Student: How does a minibinder grip a site that mixes exposed hydrophobic side chains, strand backbone and acidic residues? The target is a GGDEF domain-containing protein from Candidatus Moranbacteria.

Target sequence: MKKGEDCSVIMLDYDYFKRLNDTYGHPVGDKFLKELARIINEKILSPGFGARYGGEEFLIFLPKTDKDNAGKIAEEVRAAIEASRIKDAGREITNTVSMGCASLRQVSADAVGDVLDLMIKLADEALYSSKREGRNRVTIYGQDLKK

Starting binder: GRKTLRREVSAKTLEDFVKSVRELGIPASEAARIAFRALEEVVRSQAAGAPPDARVPVTVSVPEGDLAARFLLVLFRRFIERHER

Backbone model:
Amino acid sequence: MKKGEDCSVIMLDYDYFKRLNDTYGHPVGDKFLKELARIINEKILSPGFGARYGGEEFLIFLPKTDKDNAGKIAEEVRAAIEASRIKDAGREITNTVSMGCASLRQVSADAVGDVLDLMIKLADEALYSSKREGRNRVTIYGQDLKK
Amino acid sequence: GRKTLRREVSAKTLEDFVKSVRELGIPASEAARIAFRALEEVVRSQAAGAPPDARVPVTVSVPEGDLAARFLLVLFRRFIERHER
Repeated sequence: MKKGEDCSVIMLDYDYFKRLNDTYGHPVGDKFLKELARIINEKILSPGFGARYGGEEFLIFLPKTDKDNAGKIAEEVRAAIEASRIKDAGREITNTVSMGCASLRQVSADAVGDVLDLMIKLADEALYSSKREGRNRVTIYGQDLKK
Repeated sequence: GRKTLRREVSAKTLEDFVKSVRELGIPASEAARIAFRALEEVVRSQAAGAPPDARVPVTVSVPEGDLAARFLLVLFRRFIERHER
């Protein structure tokens, strides 16, 4: 793979989203999902794209972006969400996201299968690490040294 | 070469996928945009107005060398697997 041809994916989840819905109701949860989509569009729009993959899970593709730059973009999204305030019933509600990043160049040359599927698997493993290490954080695959 | 996705999916799943991609933005390459418009056309011609569980055949092909377009197909396949289990 040529150096200029790297690309990355970001996988993200809202932290404790079921608890958020259980506490404040689904209409509040929907406000948080809309706010996240707005922030993703603001930070990632052109050249990236993606979709809401599950109820609170998002999967994003970043062309021409290495793992470190994907991590910087993901951190901007994380920080923006952490700073967001959703107003409901006279109060301000906050939440956070956990994120995992991986790039095409991190996929082993010997790996079998579709390289994009493999890249997503690495991002999913990084997301899992973010959740295990306290949530509200970004993990770049390959930087997950357990202590 | 070309990468092709052939699936039979529910009308609801196809409509939800198209909506979820639109929420986050327009696909990043010309080939990805063409593929996405093809999915939108299948929604218009075969899913809109159909019962939510109606089965819709979908075939979409993209250039193998266009990673953004290939990612759209991978995203769709994974979305199907998540929502039709």

Tutor: It has to cover the nonpolar surface while leaving polar groups a partner or access to water. The binder starts with its first and third helices and a loop against the site. All structures and binding effects here are computed predictions, not experimental findings.

Student: Binder Ser29, in that loop, has no steady contact with the target. What does Ser29→Glu do?

Tutor: Predicted affinity increases, and this candidate becomes the running best. Glu29 rests against target Pro63, and the hydrogen bond to target Asn41 passes from the backbone of binder Glu23 to that of Leu24. No new salt bridge appears, so the longer reach may matter more than the charge.

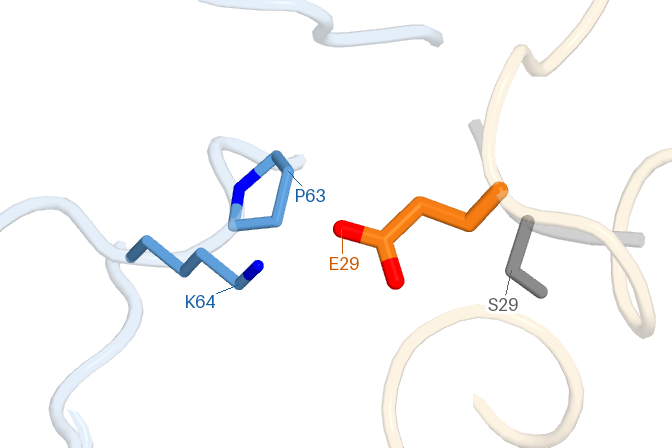
Ser29→Glu near target Pro63 and Lys64, with the old side chain gray, the new one orange and target residues blue. Each close-up shows one of several predicted models, with close polar atoms joined by dashes; the text follows the consensus of the predictions, so the two can differ.

Student: Lys3, on the binder's first strand, only grazes target Asp114 in the running best. What about Lys3→Arg?

Tutor: Predicted affinity is about the same, so Lys3 stays. Arginine forms a salt bridge with Asp114, but an exposed ion pair may barely repay the water it displaces.

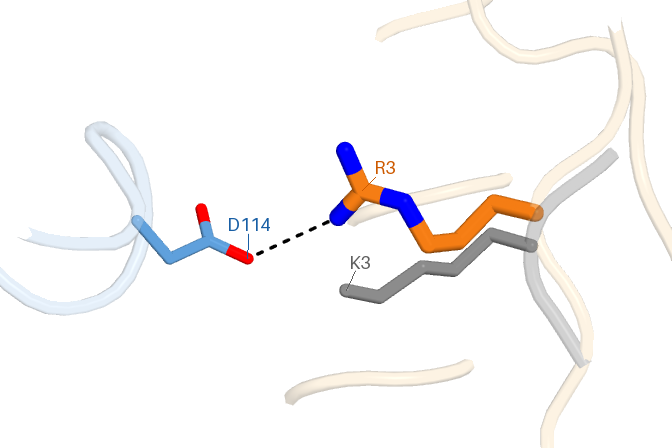
Lys3→Arg with target Asp114.

Student: Val21, in the first helix, lightly brushes target Gly50 and Ala51. And Val21→Ser?

Tutor: Computed binding goes down, even though serine hydrogen-bonds to the backbone of Gly50. Valine may help support the binder's own fold, or the hydroxyl may be costly to bury. The contacts alone don't explain the loss.

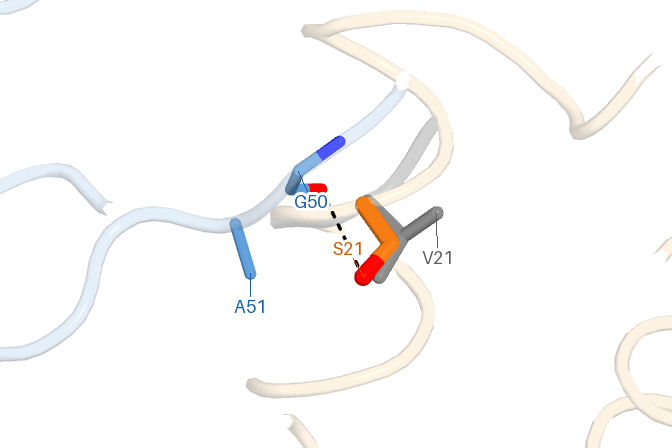
Val21→Ser beside target Gly50 and Ala51.

Student: Loop residue Ala28 lies against target Pro47. How does Ala28→Ser fare?

Tutor: There is no clear predicted change, and alanine stays. Serine just skims target Ser46 and Pro47, suggesting that either small side chain fits.

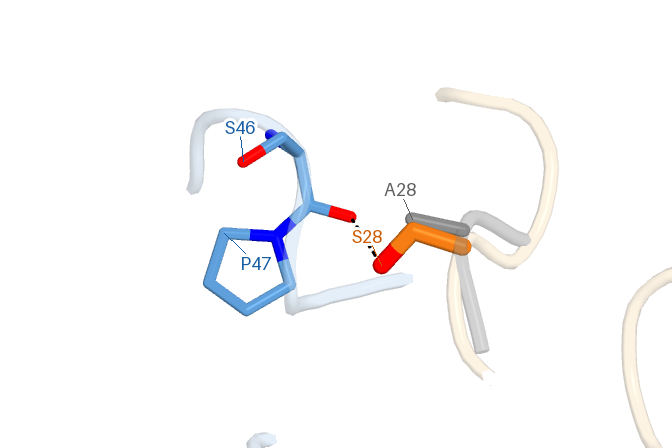
Ala28→Ser beside target Ser46 and Pro47.

Student: Arg78, in the third helix, pairs with target Asp117 and touches Ile120. What happens with Arg78→Gln?

Tutor: Computed binding holds level, so the running best stands. Glutamine hydrogen-bonds to target Tyr53 and Asp117 and leans on the tyrosine. Those contacts may offset the lost salt bridge, so a positive charge seems optional here.

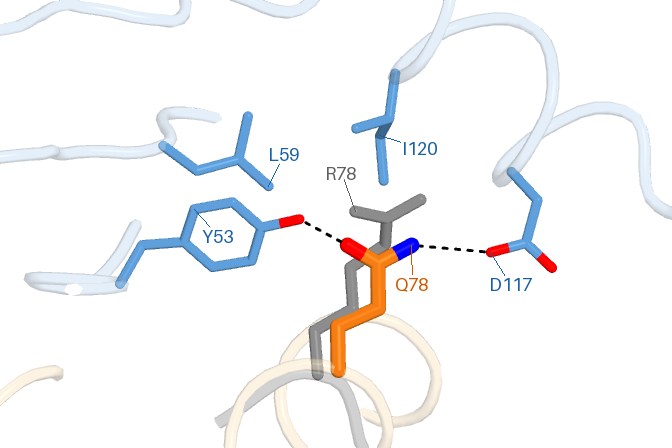
Arg78→Gln among target Tyr53, Asp117 and Ile120.

Student: Leu67, in the same helix, contacts target Leu104. What of Leu67→Met?

Tutor: It is predicted to bind about as tightly and is not kept. Methionine reaches target Leu116 as well as Leu104, but one flexible nonpolar chain apparently serves much like another.

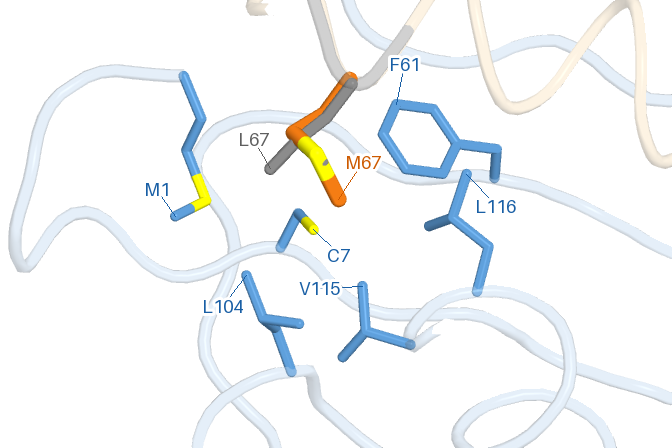
Leu67→Met near target Leu104 and Leu116.

Student: Ser20, in the first helix, hydrogen-bonds to the backbone of target Arg52. What does Ser20→Ala show?

Tutor: Predicted affinity hardly moves, and serine remains. Alanine loses the bond and sits only loosely by target Gly50, Ala51 and Arg52. That bond probably contributes little net energy, since water can satisfy the same groups.

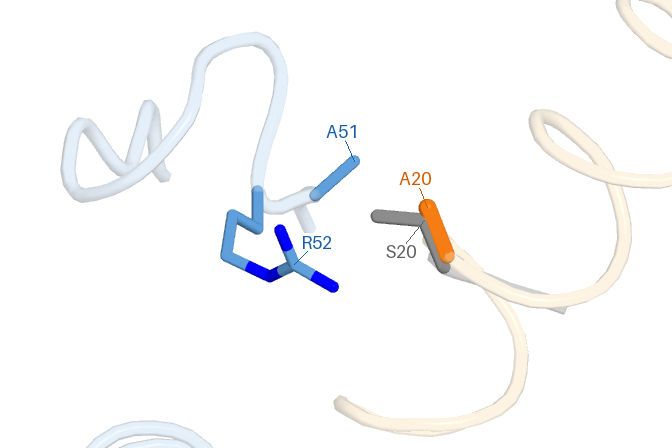
Ser20→Ala beside target Ala51 and Arg52.

Student: Now Pro27→Phe + Glu29→Ser + Ala68→Ser + Arg77→Lys. The old residues meet target Phe49, Pro63, Phe61 and Asp117, respectively.

Tutor: The combination is a predicted loss. Phe27 still meets Phe49 and Lys77 keeps the salt bridge, but Ser29 loses hold of Pro63 and Ser68 only grazes Phe61. Undoing the earlier gain at position 29 is a plausible cause, though the other substitutions could contribute.

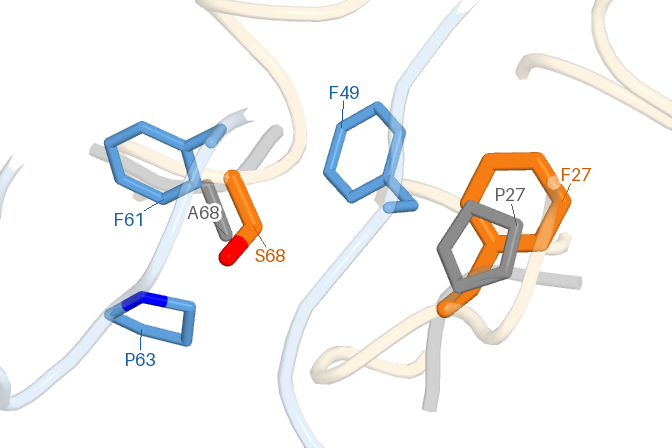
Ala68→Ser and Pro27→Phe with target Phe49, Phe61 and Pro63.

Student: Back at Leu67, which touches target Leu104, what does Leu67→Thr give?

Tutor: Predicted affinity is essentially unchanged, so leucine stays. Threonine settles against target Phe61 instead, while binder Arg70 picks up target Leu116. The position seems to accept a smaller, partly polar side chain.

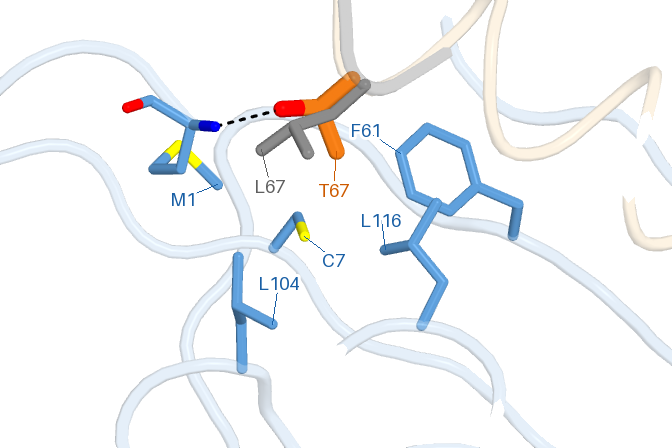
Leu67→Thr among target Phe61, Leu104 and Leu116.

Student: Consider Ser20→Glu + Gly25→Ser + Ala68→Leu + Phe71→Met. On the target, Ser20 bonds to the Arg52 backbone, Gly25 skims Asn41 and Phe49, and Ala68 touches Phe61. Phe71, in the third helix, nestles among Val9, Phe49, Leu59, Phe61, Leu116 and Ile120.

Tutor: Predicted affinity decreases sharply, and the pose shifts. Met71 misses Val9, Leu68 spreads onto Phe49, and Glu20 lies against Arg52 without the backbone bond. Binder Leu24 also loses target Ile40 and Asn41. Removing the ring while adding bulk nearby may unseat the binder, but no single substitution can be blamed.

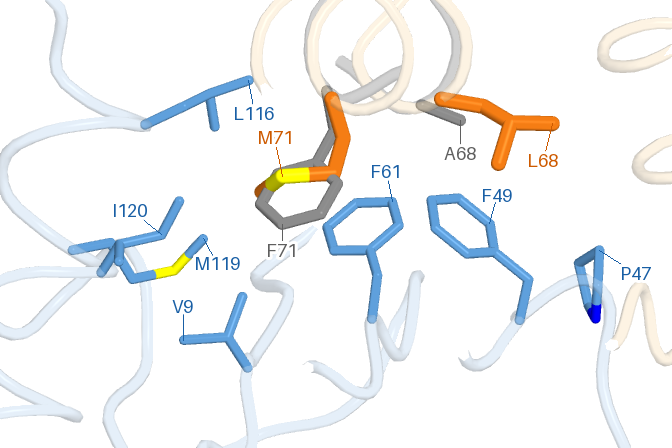
Phe71→Met and Ala68→Leu with target Val9, Phe49, Phe61 and Leu116.

Student: What about Leu24→Phe + Leu67→Ile + Ala68→Ser + His83→Lys? Leu24, in the first helix, fits among target Ala37, Ile40, Gly50, Ala51 and Phe58, and its backbone bonds to Asn41. The other three touch target Leu104, Phe61 and, faintly, Tyr53.

Tutor: This candidate is predicted to bind far more weakly. Phe24 keeps the same nonpolar neighbors but loses the Asn41 bond. Ile67 moves to target Phe61 and Leu116, Ser68 makes only slight contact, and Lys83 has no steady partner. The ring may be too large for leucine's pocket, although it is not tested alone.

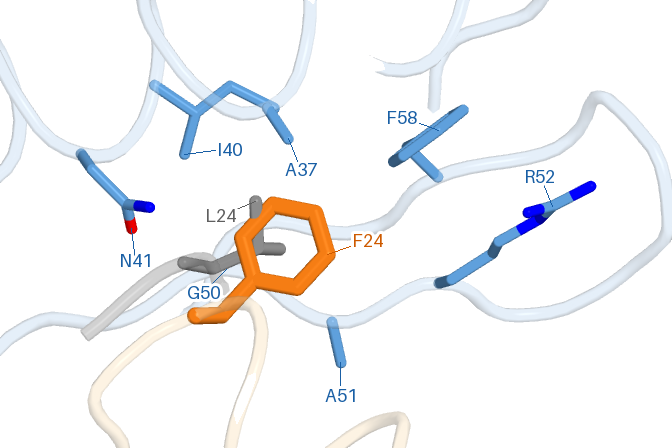
Leu24→Phe among target Ala37, Ile40, Asn41 and Phe58.

Student: And Phe71→Asn by itself, where the ring sits among target Val9, Phe49, Leu59, Phe61, Leu116 and Ile120?

Tutor: That brings a large predicted loss, with no reliable pose from which to read contacts. A small polar amide presumably cannot fill this hydrophobic hollow or find hydrogen-bond partners there. As a lone substitution, it points to Phe71 as an anchor.

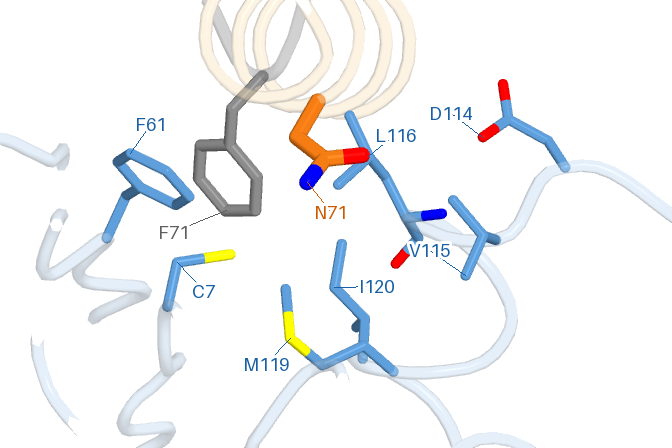
Phe71→Asn laid onto the earlier design's pose, near target Phe61, Leu116 and Ile120.

Student: Glu29 rests on target Pro63. How does Glu29→Gln compare?

Tutor: Computed binding is much the same, and glutamate stays. Glutamine hydrogen-bonds to the backbone of target Pro47 instead. This supports the inference that length counts for more than charge here.

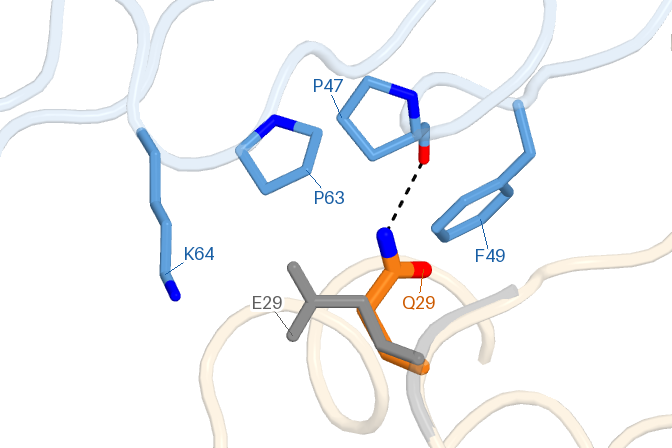
Glu29→Gln near target Pro47, Pro63 and Lys64.

Student: Take Leu24→Phe + Gly25→Ile + Leu67→Phe + Ala68→Ser. Leu24 occupies its pocket by target Ile40 and Phe58, Gly25 skims target Asn41 and Phe49, and the other two contact target Leu104 and Phe61.

Tutor: Predicted affinity is lower. Yet Phe24 keeps the pocket and the Asn41 bond, Ile25 meets target Ile40, Asn41, Ile44 and Phe49, Phe67 adds target Leu116, and Ser68 holds Phe61. Binder Leu75 loses target Gly50 and Phe79 loses target Tyr53, so the added bulk may disturb the third helix's fit.

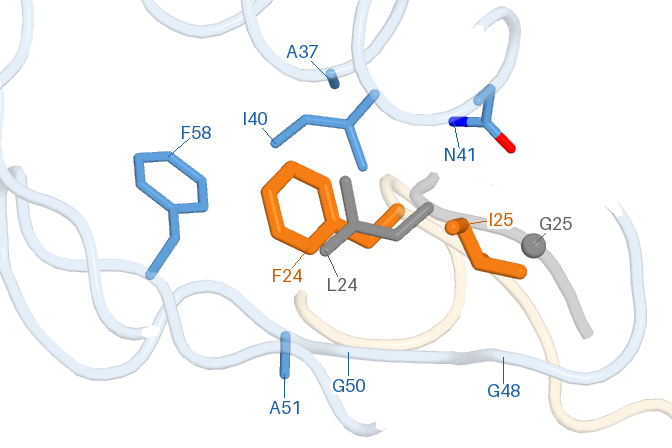
Leu24→Phe and Gly25→Ile with target Ala37, Ile40, Asn41 and Phe58.

Student: What of Ala28→Ser + Ala68→Ser + Val74→Lys + Arg78→Leu? The alanines touch target Pro47 and Phe61, Val74 in the third helix contacts target Leu116, and Arg78 meets target Asp117 and Ile120.

Tutor: Computed binding goes up, and all four enter the running best. Lys74 forms salt bridges with target Asp114 and Asp117, while binder Arg77 gives up its link to Asp117. Leu78 lies against target Tyr53, Ser28 hydrogen-bonds to target Ser46, and Ser68 stays on Phe61. Placing a cation between two carboxylates and a nonpolar chain on the tyrosine plausibly helps. The credit belongs to the set, though, and Ala28→Ser alone made no clear predicted difference.

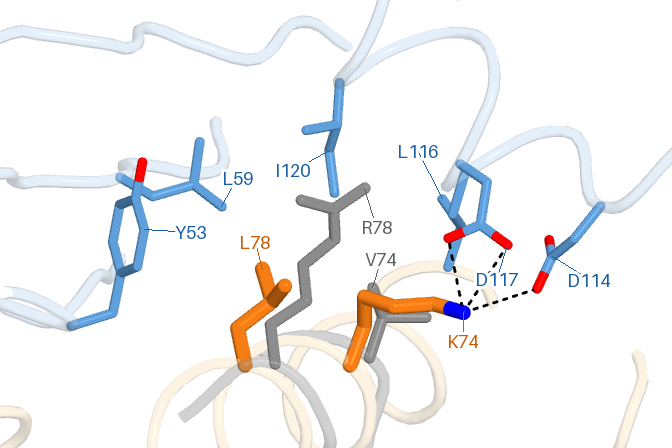
Val74→Lys and Arg78→Leu with target Tyr53, Asp114 and Asp117.

Student: In this running best, Leu67 touches target Leu116. What does Leu67→Gly do?

Tutor: It is predicted to bind more weakly. Glycine scarcely reaches target Met1 and Phe61, and binder Leu78 loses target Tyr53. Since methionine and threonine were tolerated earlier, the position probably needs some side chain for packing or helix stability.

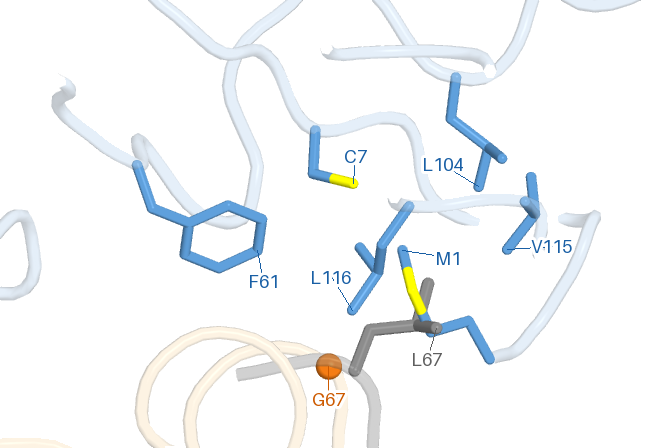
Leu67→Gly near target Met1, Phe61 and Leu116.

Student: Then Arg22→Ala + Ser28→Tyr + Ser68→Leu + Leu75→Asp? Arg22 grazes target Asn41, and the serines contact target Ser46 and Phe61. Leu75, in the third helix, covers target Phe49, Gly50, Ala51 and Leu59.

Tutor: Predicted affinity falls steeply, and no trustworthy pose emerges. Burying a carboxylate against that nonpolar surface is a likely cause, but the larger side chains at 28 and 68 could also interfere.

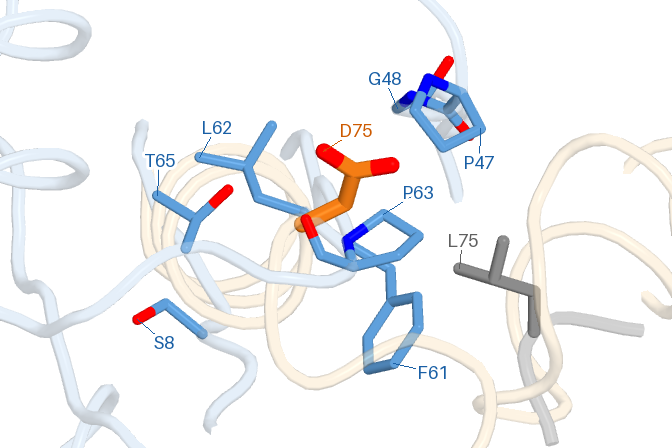
Leu75→Asp laid onto the earlier design's pose, with target Pro47, Gly48 and Phe61.

Student: How about Ser20→Arg + Leu24→Phe + Glu29→Asp + Leu75→Phe? Ser20 bonds to the backbone of target Arg52, Leu24 fills the pocket by target Ile40, Glu29 touches target Pro47 and Pro63, and Leu75 covers target Phe49 and Leu59.

Tutor: The predicted loss is large. Arg20 bonds to the backbone of target Arg52 and Gly54 but brings its charge close to Arg52's own. Phe24 loses Ile40 and the Asn41 bond, the shorter Asp29 has no steady contact, and Phe75 keeps leucine's neighbors. Repulsion, crowding and lost reach may all contribute.

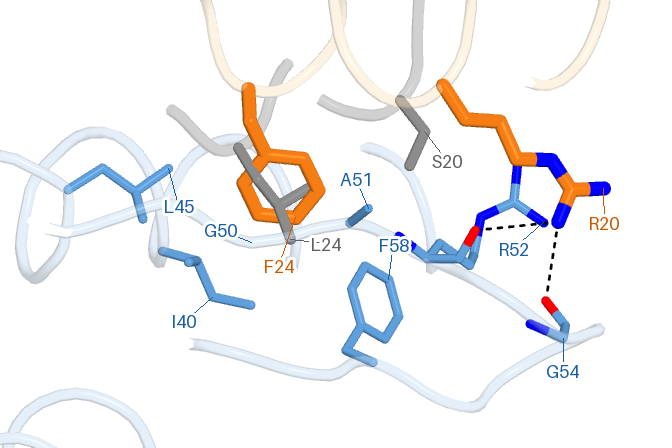
Leu24→Phe and Ser20→Arg with target Ile40, Arg52, Gly54 and Phe58.

Student: Which design comes out best overall?

Tutor: The one carrying Ala28→Ser + Ser29→Glu + Ala68→Ser + Val74→Lys + Arg78→Leu. Its predicted affinity is far higher than that of the starting binder, and its interface is modelled with confidence.

Final binder: GRKTLRREVSAKTLEDFVKSVRELGIPSEEAARIAFRALEEVVRSQAAGAPPDARVPVTVSVPEGDLSARFLLKLFRLFIERHER

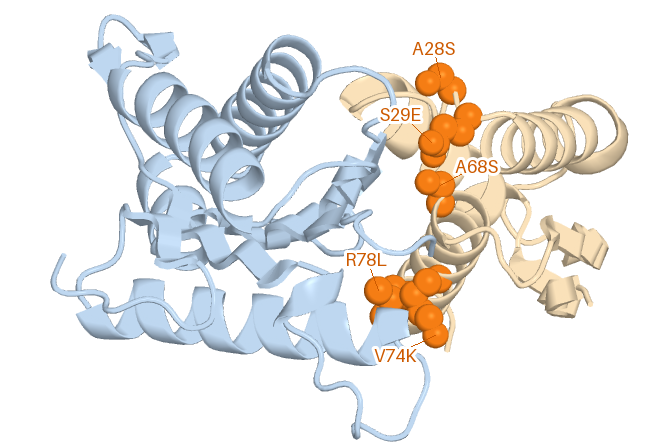
The whole final complex, with the target pale blue, the binder pale orange and side chains that differ from the start as orange spheres.

Student: So what does this target want from a binder?

Tutor: The predictions favor a well-fitted hydrophobic core. Binder Phe71 fills the hollow around target Phe49, Leu59 and Phe61, Leu75 lies beside it, and Leu24 takes the pocket by target Ile40 and Phe58. The evidence is most direct for Phe71, since 24 and 75 change only in combinations.

Around that core, they favor a long polar side chain at binder position 29, valine over serine at 21, and small residues at 28 and 68. Lys74 between target Asp114 and Asp117 and Leu78 on target Tyr53 are favored as part of a set.

Avoid polar or charged replacements in the core and glycine at 67. Be wary of phenylalanine at 24, leucine at 68 and a positive charge beside target Arg52, which appear only in combinations with lower predicted affinity. An extra hydrogen bond or salt bridge does not by itself promise a predicted gain.